Client: The target is a DUF370 domain-containing protein from Bacillota: MFLHLGGDVIIPKEQVIAIIDMQSAKKAENNKEFIDQAENEELIFEITKKSKAKSFIVTSNNVFFSPISSLTLKKRSEENLGIE

The starting design is a 66-residue minibinder: SRKLKEALKNILISLGKDPSIVSYVNPGAPPEGPIARVMKEVLKLIYTKSPKEIERLAEELVSQIN

In silico complex, binder last:
């Protein structure tokens, strides 16, 4: 089963570890350096511009910035209910 | 891998400051993989340890990823 992260990016659902809300993450960090640094990382896949990212997806091998909200991705992760 | 470790550490530090930033945790995620292991360990403790303790733990666990 697969999870669509936006753009042409699709990953196996079992690879997902956690989905993080970017607005809340920015608030918790109390600074912008974390977001800017992620833009420069080779192993971080940026599906959209960092300023437009709504969620941060941690997987077994990589991390992703996605334009799709963390709530929507949560629902998608749970939606193929044959595996819930 | 060094840059992934730093990004992961920064996320874990953010989790220590505010655990509610995590919108979803995959209950079926296997414990395999260095990222999964570190994330799982930190998630166990984010409600009981201070942000500074989580930062120290994150640094320790991430340094073990190779």

What does the site look like?

Consultant: It combines an exposed strand with neighboring helices. The binder's short strand pairs backbone to backbone with target I17 and I19. Its first helix lies against target F34, L43 and F56, and its second against target I17 and V58. All structures and binding outcomes here are computer predictions, not measurements. Each round is compared with the working design, the best variant up to that point.

Client: Binder A36, in the second helix, rests on target I17. Before I order A36F, is it predicted to hurt binding?

Consultant: No, it is predicted to help greatly, and it enters the working design. The binder shifts, and F36 meets target L43, V58, S60, N61 and N62. The ring probably fills a partly hydrophobic hollow that alanine cannot.

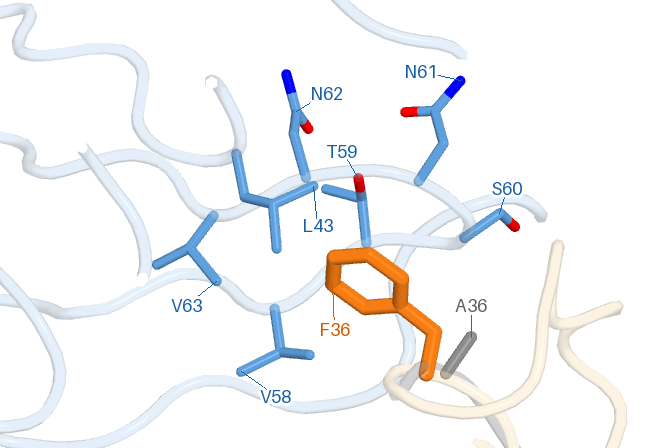
A36F near target L43, V58 and S60 to N62, with the old binder laid onto the new pose, the old side chain gray, the new one orange and target residues blue. Only one of the repeated predictions is pictured each time, with dashes for its possible hydrogen bonds; a bond that most other predictions lack is treated as absent in the text.

Client: Binder N10, in the first helix, now hydrogen-bonds to target E33. Where does N10I land relative to the working design?

Consultant: Far below it in predicted binding. No reliable pose emerges, so the cause is uncertain, but a branched, greasy side chain may crowd this polar spot.

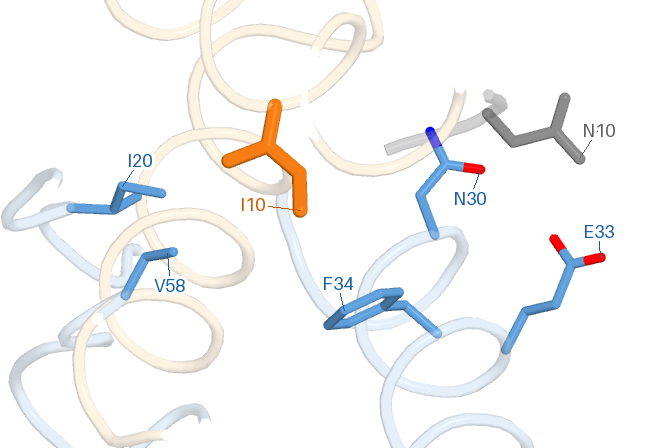
N10I laid onto the earlier pose, near target N30, E33 and F34.

Client: Binder F36 sits against target L43, V58 and the S60 to N62 loop. Is the F36E variant a poorer binder?

Consultant: Yes, it is predicted to be far poorer, with no trustworthy placement. Glutamate would remove the ring and put a charge beside hydrophobic residues, probably a costly exchange.

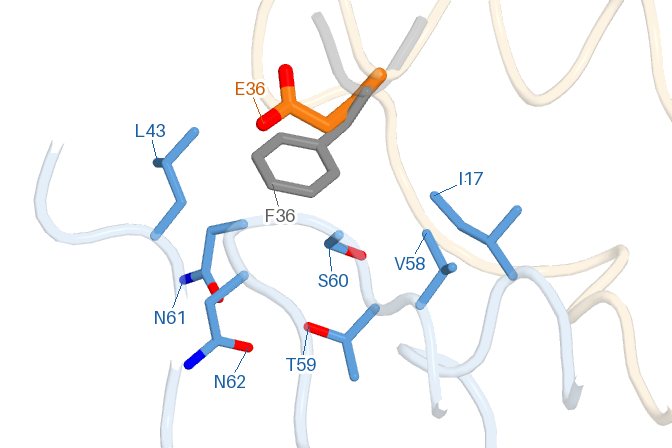
F36E laid onto the earlier pose, near target L43, V58 and S60.

Client: Binder V25, on the strand, only grazes target I17 and A18. Assume V25W is introduced. Is binding predicted to drop?

Consultant: Yes, it is predicted to drop sharply. The complex is too uncertain to read, though tryptophan may be too bulky to let the strands pair. Light contact need not mean spare room.

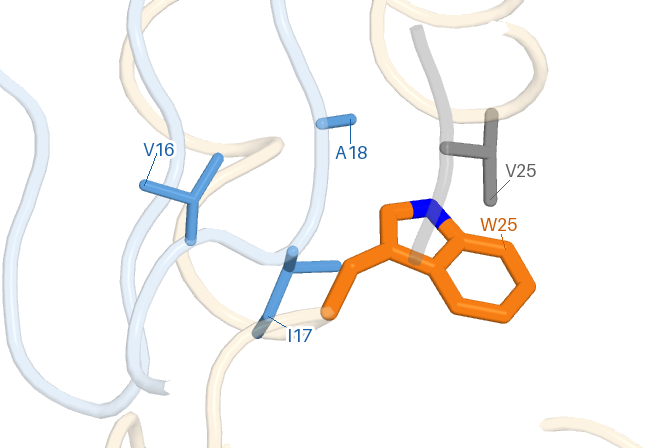
V25W laid onto the earlier pose, beside target V16, I17 and A18.

Client: Back to binder F36, against target V58 and the adjoining loop. Tighter or looser after F36Y?

Consultant: Much looser in the prediction, without a dependable pose. Tyrosine adds only a hydroxyl, which suggests that the hollow lacks either space or a hydrogen-bond partner for it.

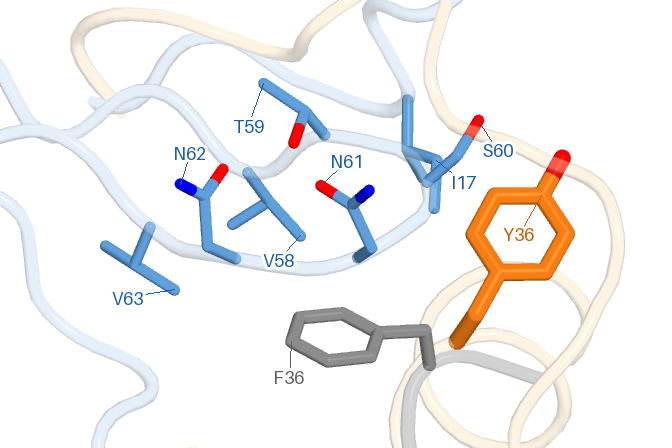
F36Y laid onto the earlier pose, near target I17 and V58 to V63.

Client: Binder Y24, on the strand, touches target V16, I19, K74, S77 and E78, and pairs with the I19 backbone. Does Y24W reduce predicted affinity?

Consultant: Yes, predicted affinity falls steeply. The binder moves, and W24 lies on target I17 and A18, giving up its helix contacts and backbone bond. The larger ring apparently cannot fit where tyrosine does.

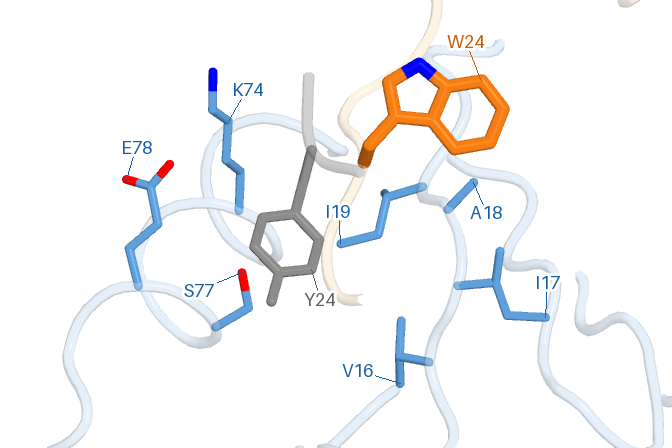
Y24W with target V16 to I19, K74, S77 and E78.

Client: F36N replaces the binder ring that rests on target L43 and V58. Before it goes on the order sheet, should I expect it to hurt?

Consultant: Yes, predicted binding suffers badly, and no clear arrangement emerges. Asparagine is probably too small and polar to stand in for phenylalanine.

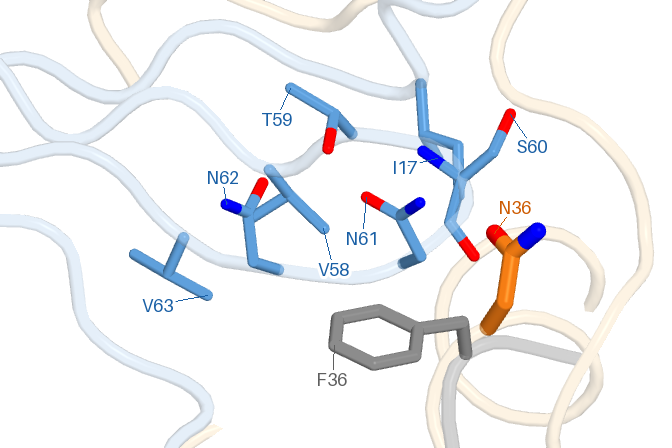
F36N laid onto the earlier pose, near target I17 and V58 to V63.

Client: Binder P31, in a loop, just brushes target I17 and S60. Where does P31Q land?

Consultant: Far below the working design in the predictions. There are no reliable contacts to explain it, but proline's rigidity may hold the loop in shape.

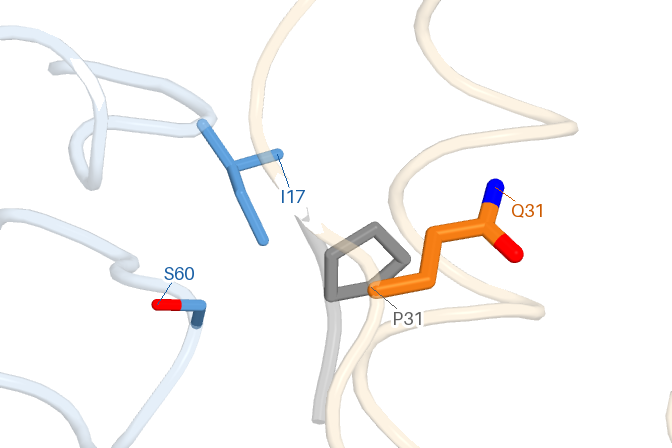
P31Q with target I17 and S60.

Client: Binder L15, in the first helix, makes slight contact with target I20. Does L15Y make a poorer binder?

Consultant: Yes, a much poorer one by prediction, and its position on the target is unresolved. Tyrosine might disturb how the helix packs within the binder.

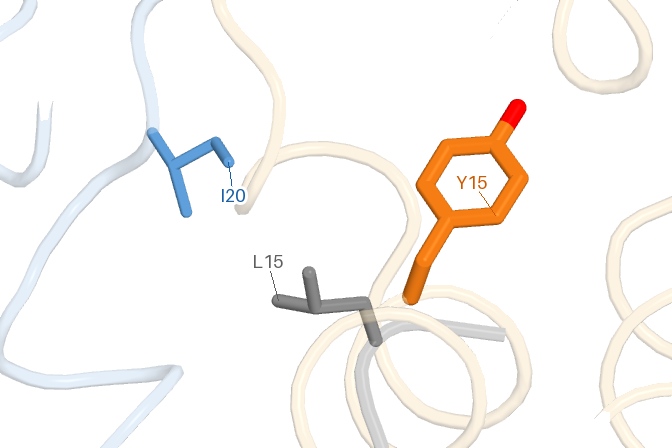
L15Y beside target I20.

Client: Binder Y24 spans target V16, I19 and the helix bearing K74, S77 and E78. Assuming Y24F, is binding predicted to drop?

Consultant: Yes, a large drop is predicted. F24 keeps target V16, I19 and the backbone bond, but loses all three helix contacts. The hydroxyl seems to be what engages that polar surface.

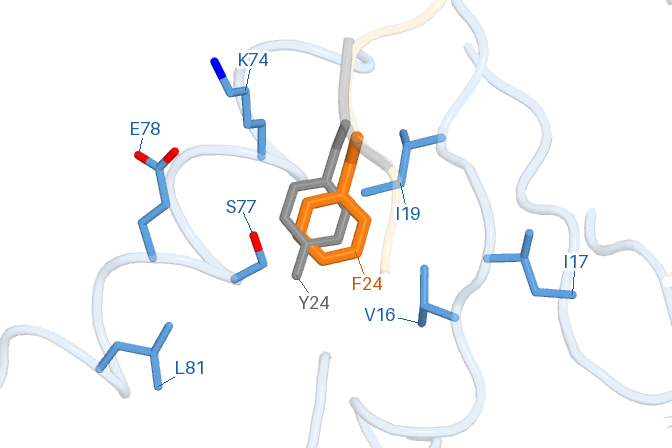
Y24F with target V16, I19, K74, S77 and E78.

Client: Binder L4, in the first helix, leans on target F34, Q37 and E41. Tighter or looser after L4G?

Consultant: Far looser, as modelled. G4 only skims target L43, and binder S1, K3 and A7 lose contacts too. Glycine probably removes a hydrophobic anchor and may loosen the helix.

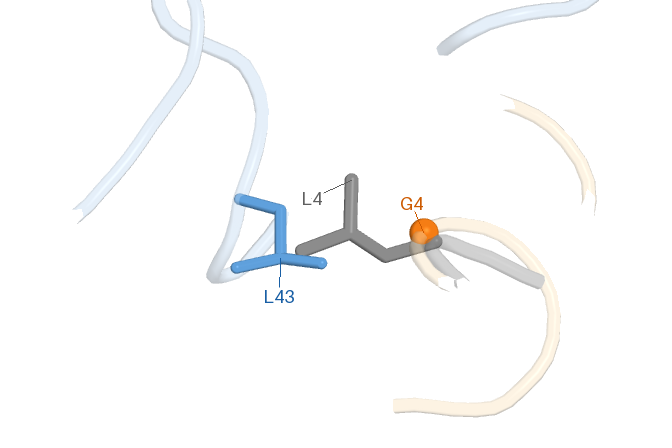
L4G near target L43, with the old binder laid onto the new pose.

Client: Binder N10 still has its hydrogen bond to target E33. Does N10G reduce predicted affinity?

Consultant: No, predicted affinity increases, and N10G joins A36F in the working design. G10 hardly reaches target N30, but hydrogen bonds appear from binder S14 to target N31 and from binder N26 to the target E14 backbone. Binder S23 trades target S70 for the I19 backbone. Given the isoleucine result, less bulk here probably lets the neighbors settle.

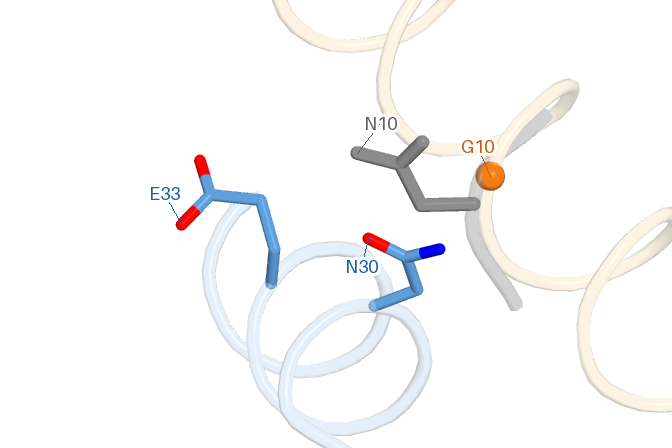
N10G with target N30 and E33.

Client: In this new background, binder F36 still contacts target L43, V58 and the loop. Before I order F36N here, is it expected to hurt?

Consultant: Yes, predicted binding again suffers heavily. The pose shifts, N36 touches only target I17, and binder L4 leaves target F34 and Q37. The ring seems to help position the whole binder.

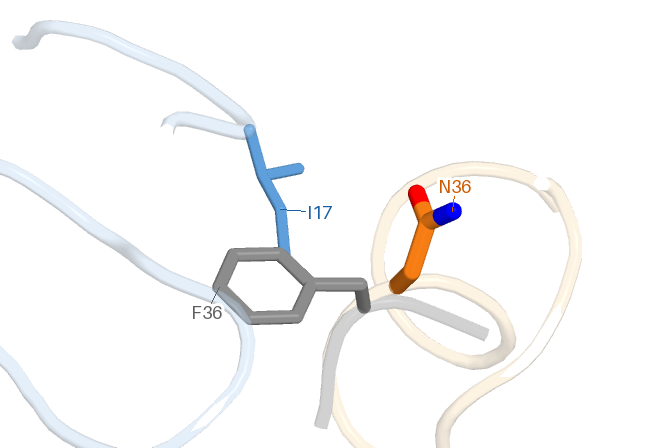
F36N near target I17, with the old binder laid onto the new pose.

Client: Where does P31L land, given binder P31's faint contact with target I17 and S60?

Consultant: Far below the working design in computed binding, with no convincing pose. Polar and hydrophobic replacements both fare badly, which points toward a need for proline's backbone constraint.

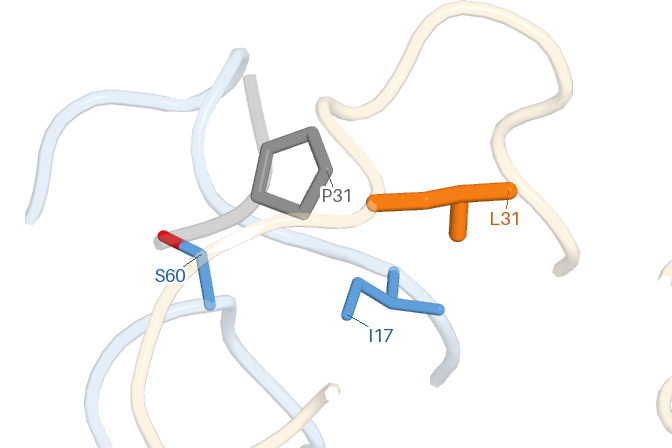
P31L with target I17 and S60.

Client: Binder I11, in the first helix, nestles against target N31, F34 and F56. Is the I11F variant a poorer binder?

Consultant: No, it is predicted to be a better one, and the mutation is carried forward. F11 has the same three partners, so the contacts alone don't explain the gain. A ring may fit more snugly against the two target aromatics.

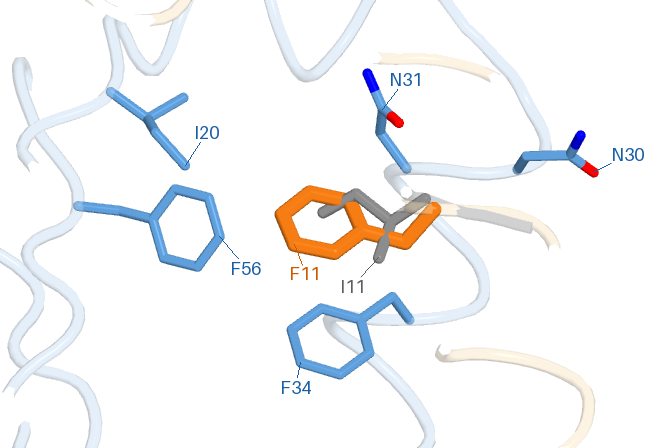
I11F with target N31, F34 and F56.

Client: Binder I21, in a loop, touches target S24 and A25 and shares a backbone bond with D21. Suppose I21Q goes in. Is binding predicted to drop?

Consultant: No, it is predicted to stay about level, and the working design keeps isoleucine. Q21 retains the backbone bond and exchanges the packing for a hydrogen bond to target N31, apparently an even trade.

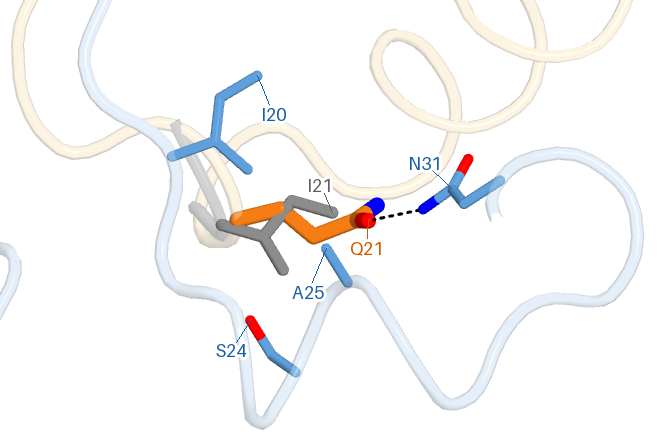
I21Q with target I20, S24, A25 and N31.

Client: Binder S23, on the strand, bonds to the target I19 backbone through both its backbone and its side chain. Tighter or looser after S23V?

Consultant: Neither, really, in the prediction, so serine stays. V23 preserves the backbone pairing and contacts target I19, S70 and K74, which may offset the lost hydroxyl bond.

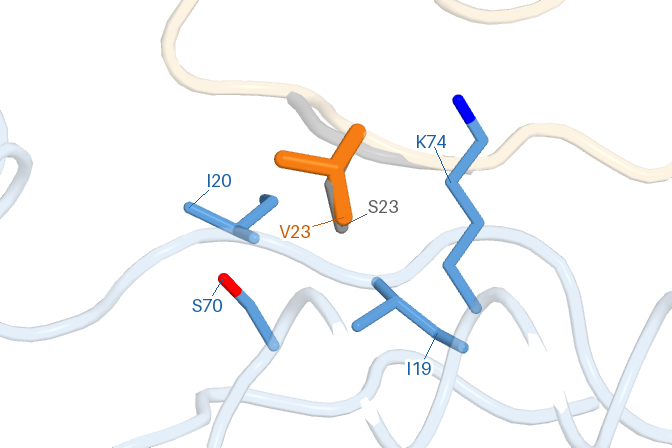
S23V with target I19, I20, S70 and K74.

Client: Binder A29, in a loop, rests on target I17. Does A29H reduce predicted affinity?

Consultant: Yes, computed affinity decreases. H29 contacts target E14 and Q15 and makes a backbone bond with E14, but binder Y24 loses its hold on target V16 and I19. The new contacts seem to come at the strand's expense.

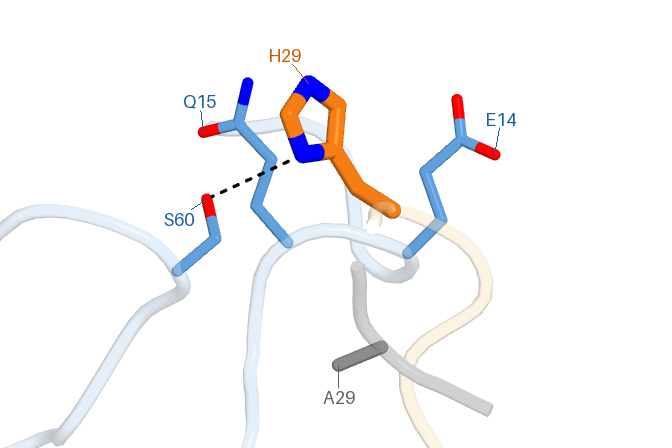
A29H near target E14, Q15 and S60, with the old binder laid onto the new pose.

Client: Binder N26, on the strand, hydrogen-bonds to the backbone of target E14 and V16 and pairs with I17. Before I order N26W, is it predicted to hurt?

Consultant: Yes, predicted binding suffers. W26 keeps the pairing and reaches target L81, but the side-chain hydrogen bonds vanish, and binder P30 and E32 lose contacts with target S60. The added packing probably cannot repay those losses.

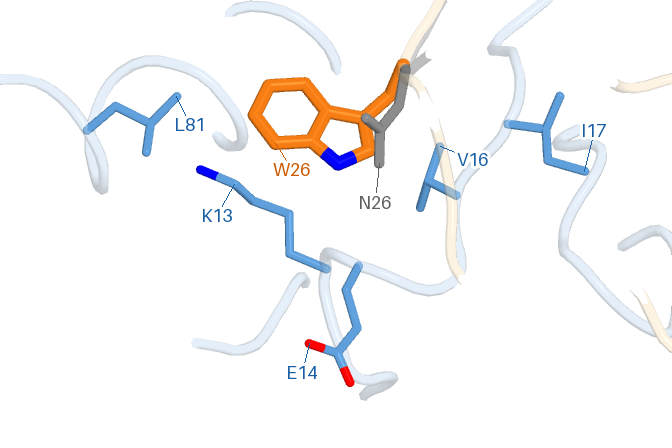
N26W with target E14, V16, I17 and L81.

Client: Which design comes out best overall?

Consultant: A36F/N10G/I11F, which has a confidently modelled interface and is predicted to bind far better than the start: SRKLKEALKGFLISLGKDPSIVSYVNPGAPPEGPIFRVMKEVLKLIYTKSPKEIERLAEELVSQIN

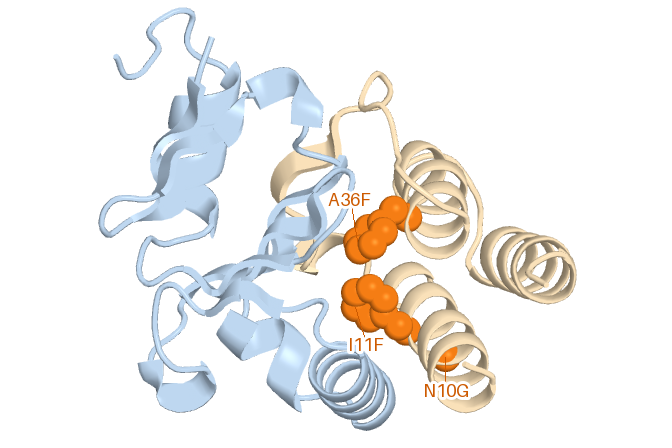
The whole final complex, with the target pale blue, the binder pale orange and A36F/N10G/I11F as orange spheres.

Client: So what does this target want from a binder?

Consultant: The predictions favor hydrophobic anchors on both binder helices: phenylalanine at 36 against target L43, V58 and the S60 to N62 loop, phenylalanine at 11 against target F34 and F56, and leucine at 4 against target F34, Q37 and E41. They also favor a binder strand paired with target I17 and I19, with tyrosine at 24 reaching the target helix and asparagine at 26 bonding to the target backbone. Among the residues tried, glycine does best at binder position 10 and proline at 31. Binder positions 21 and 23 are more forgiving, accepting glutamine and valine respectively with their backbone bonds intact.

On the binder, the predictions argue against a small, charged or polar residue at 36, even tyrosine, and against either other aromatic tried at 24. They also disfavor glycine at 4, isoleucine at 10, and large rings at 15, 25, 26 and 29. Residues that scarcely meet the target deserve caution too, since they may maintain the shape on which the other contacts depend.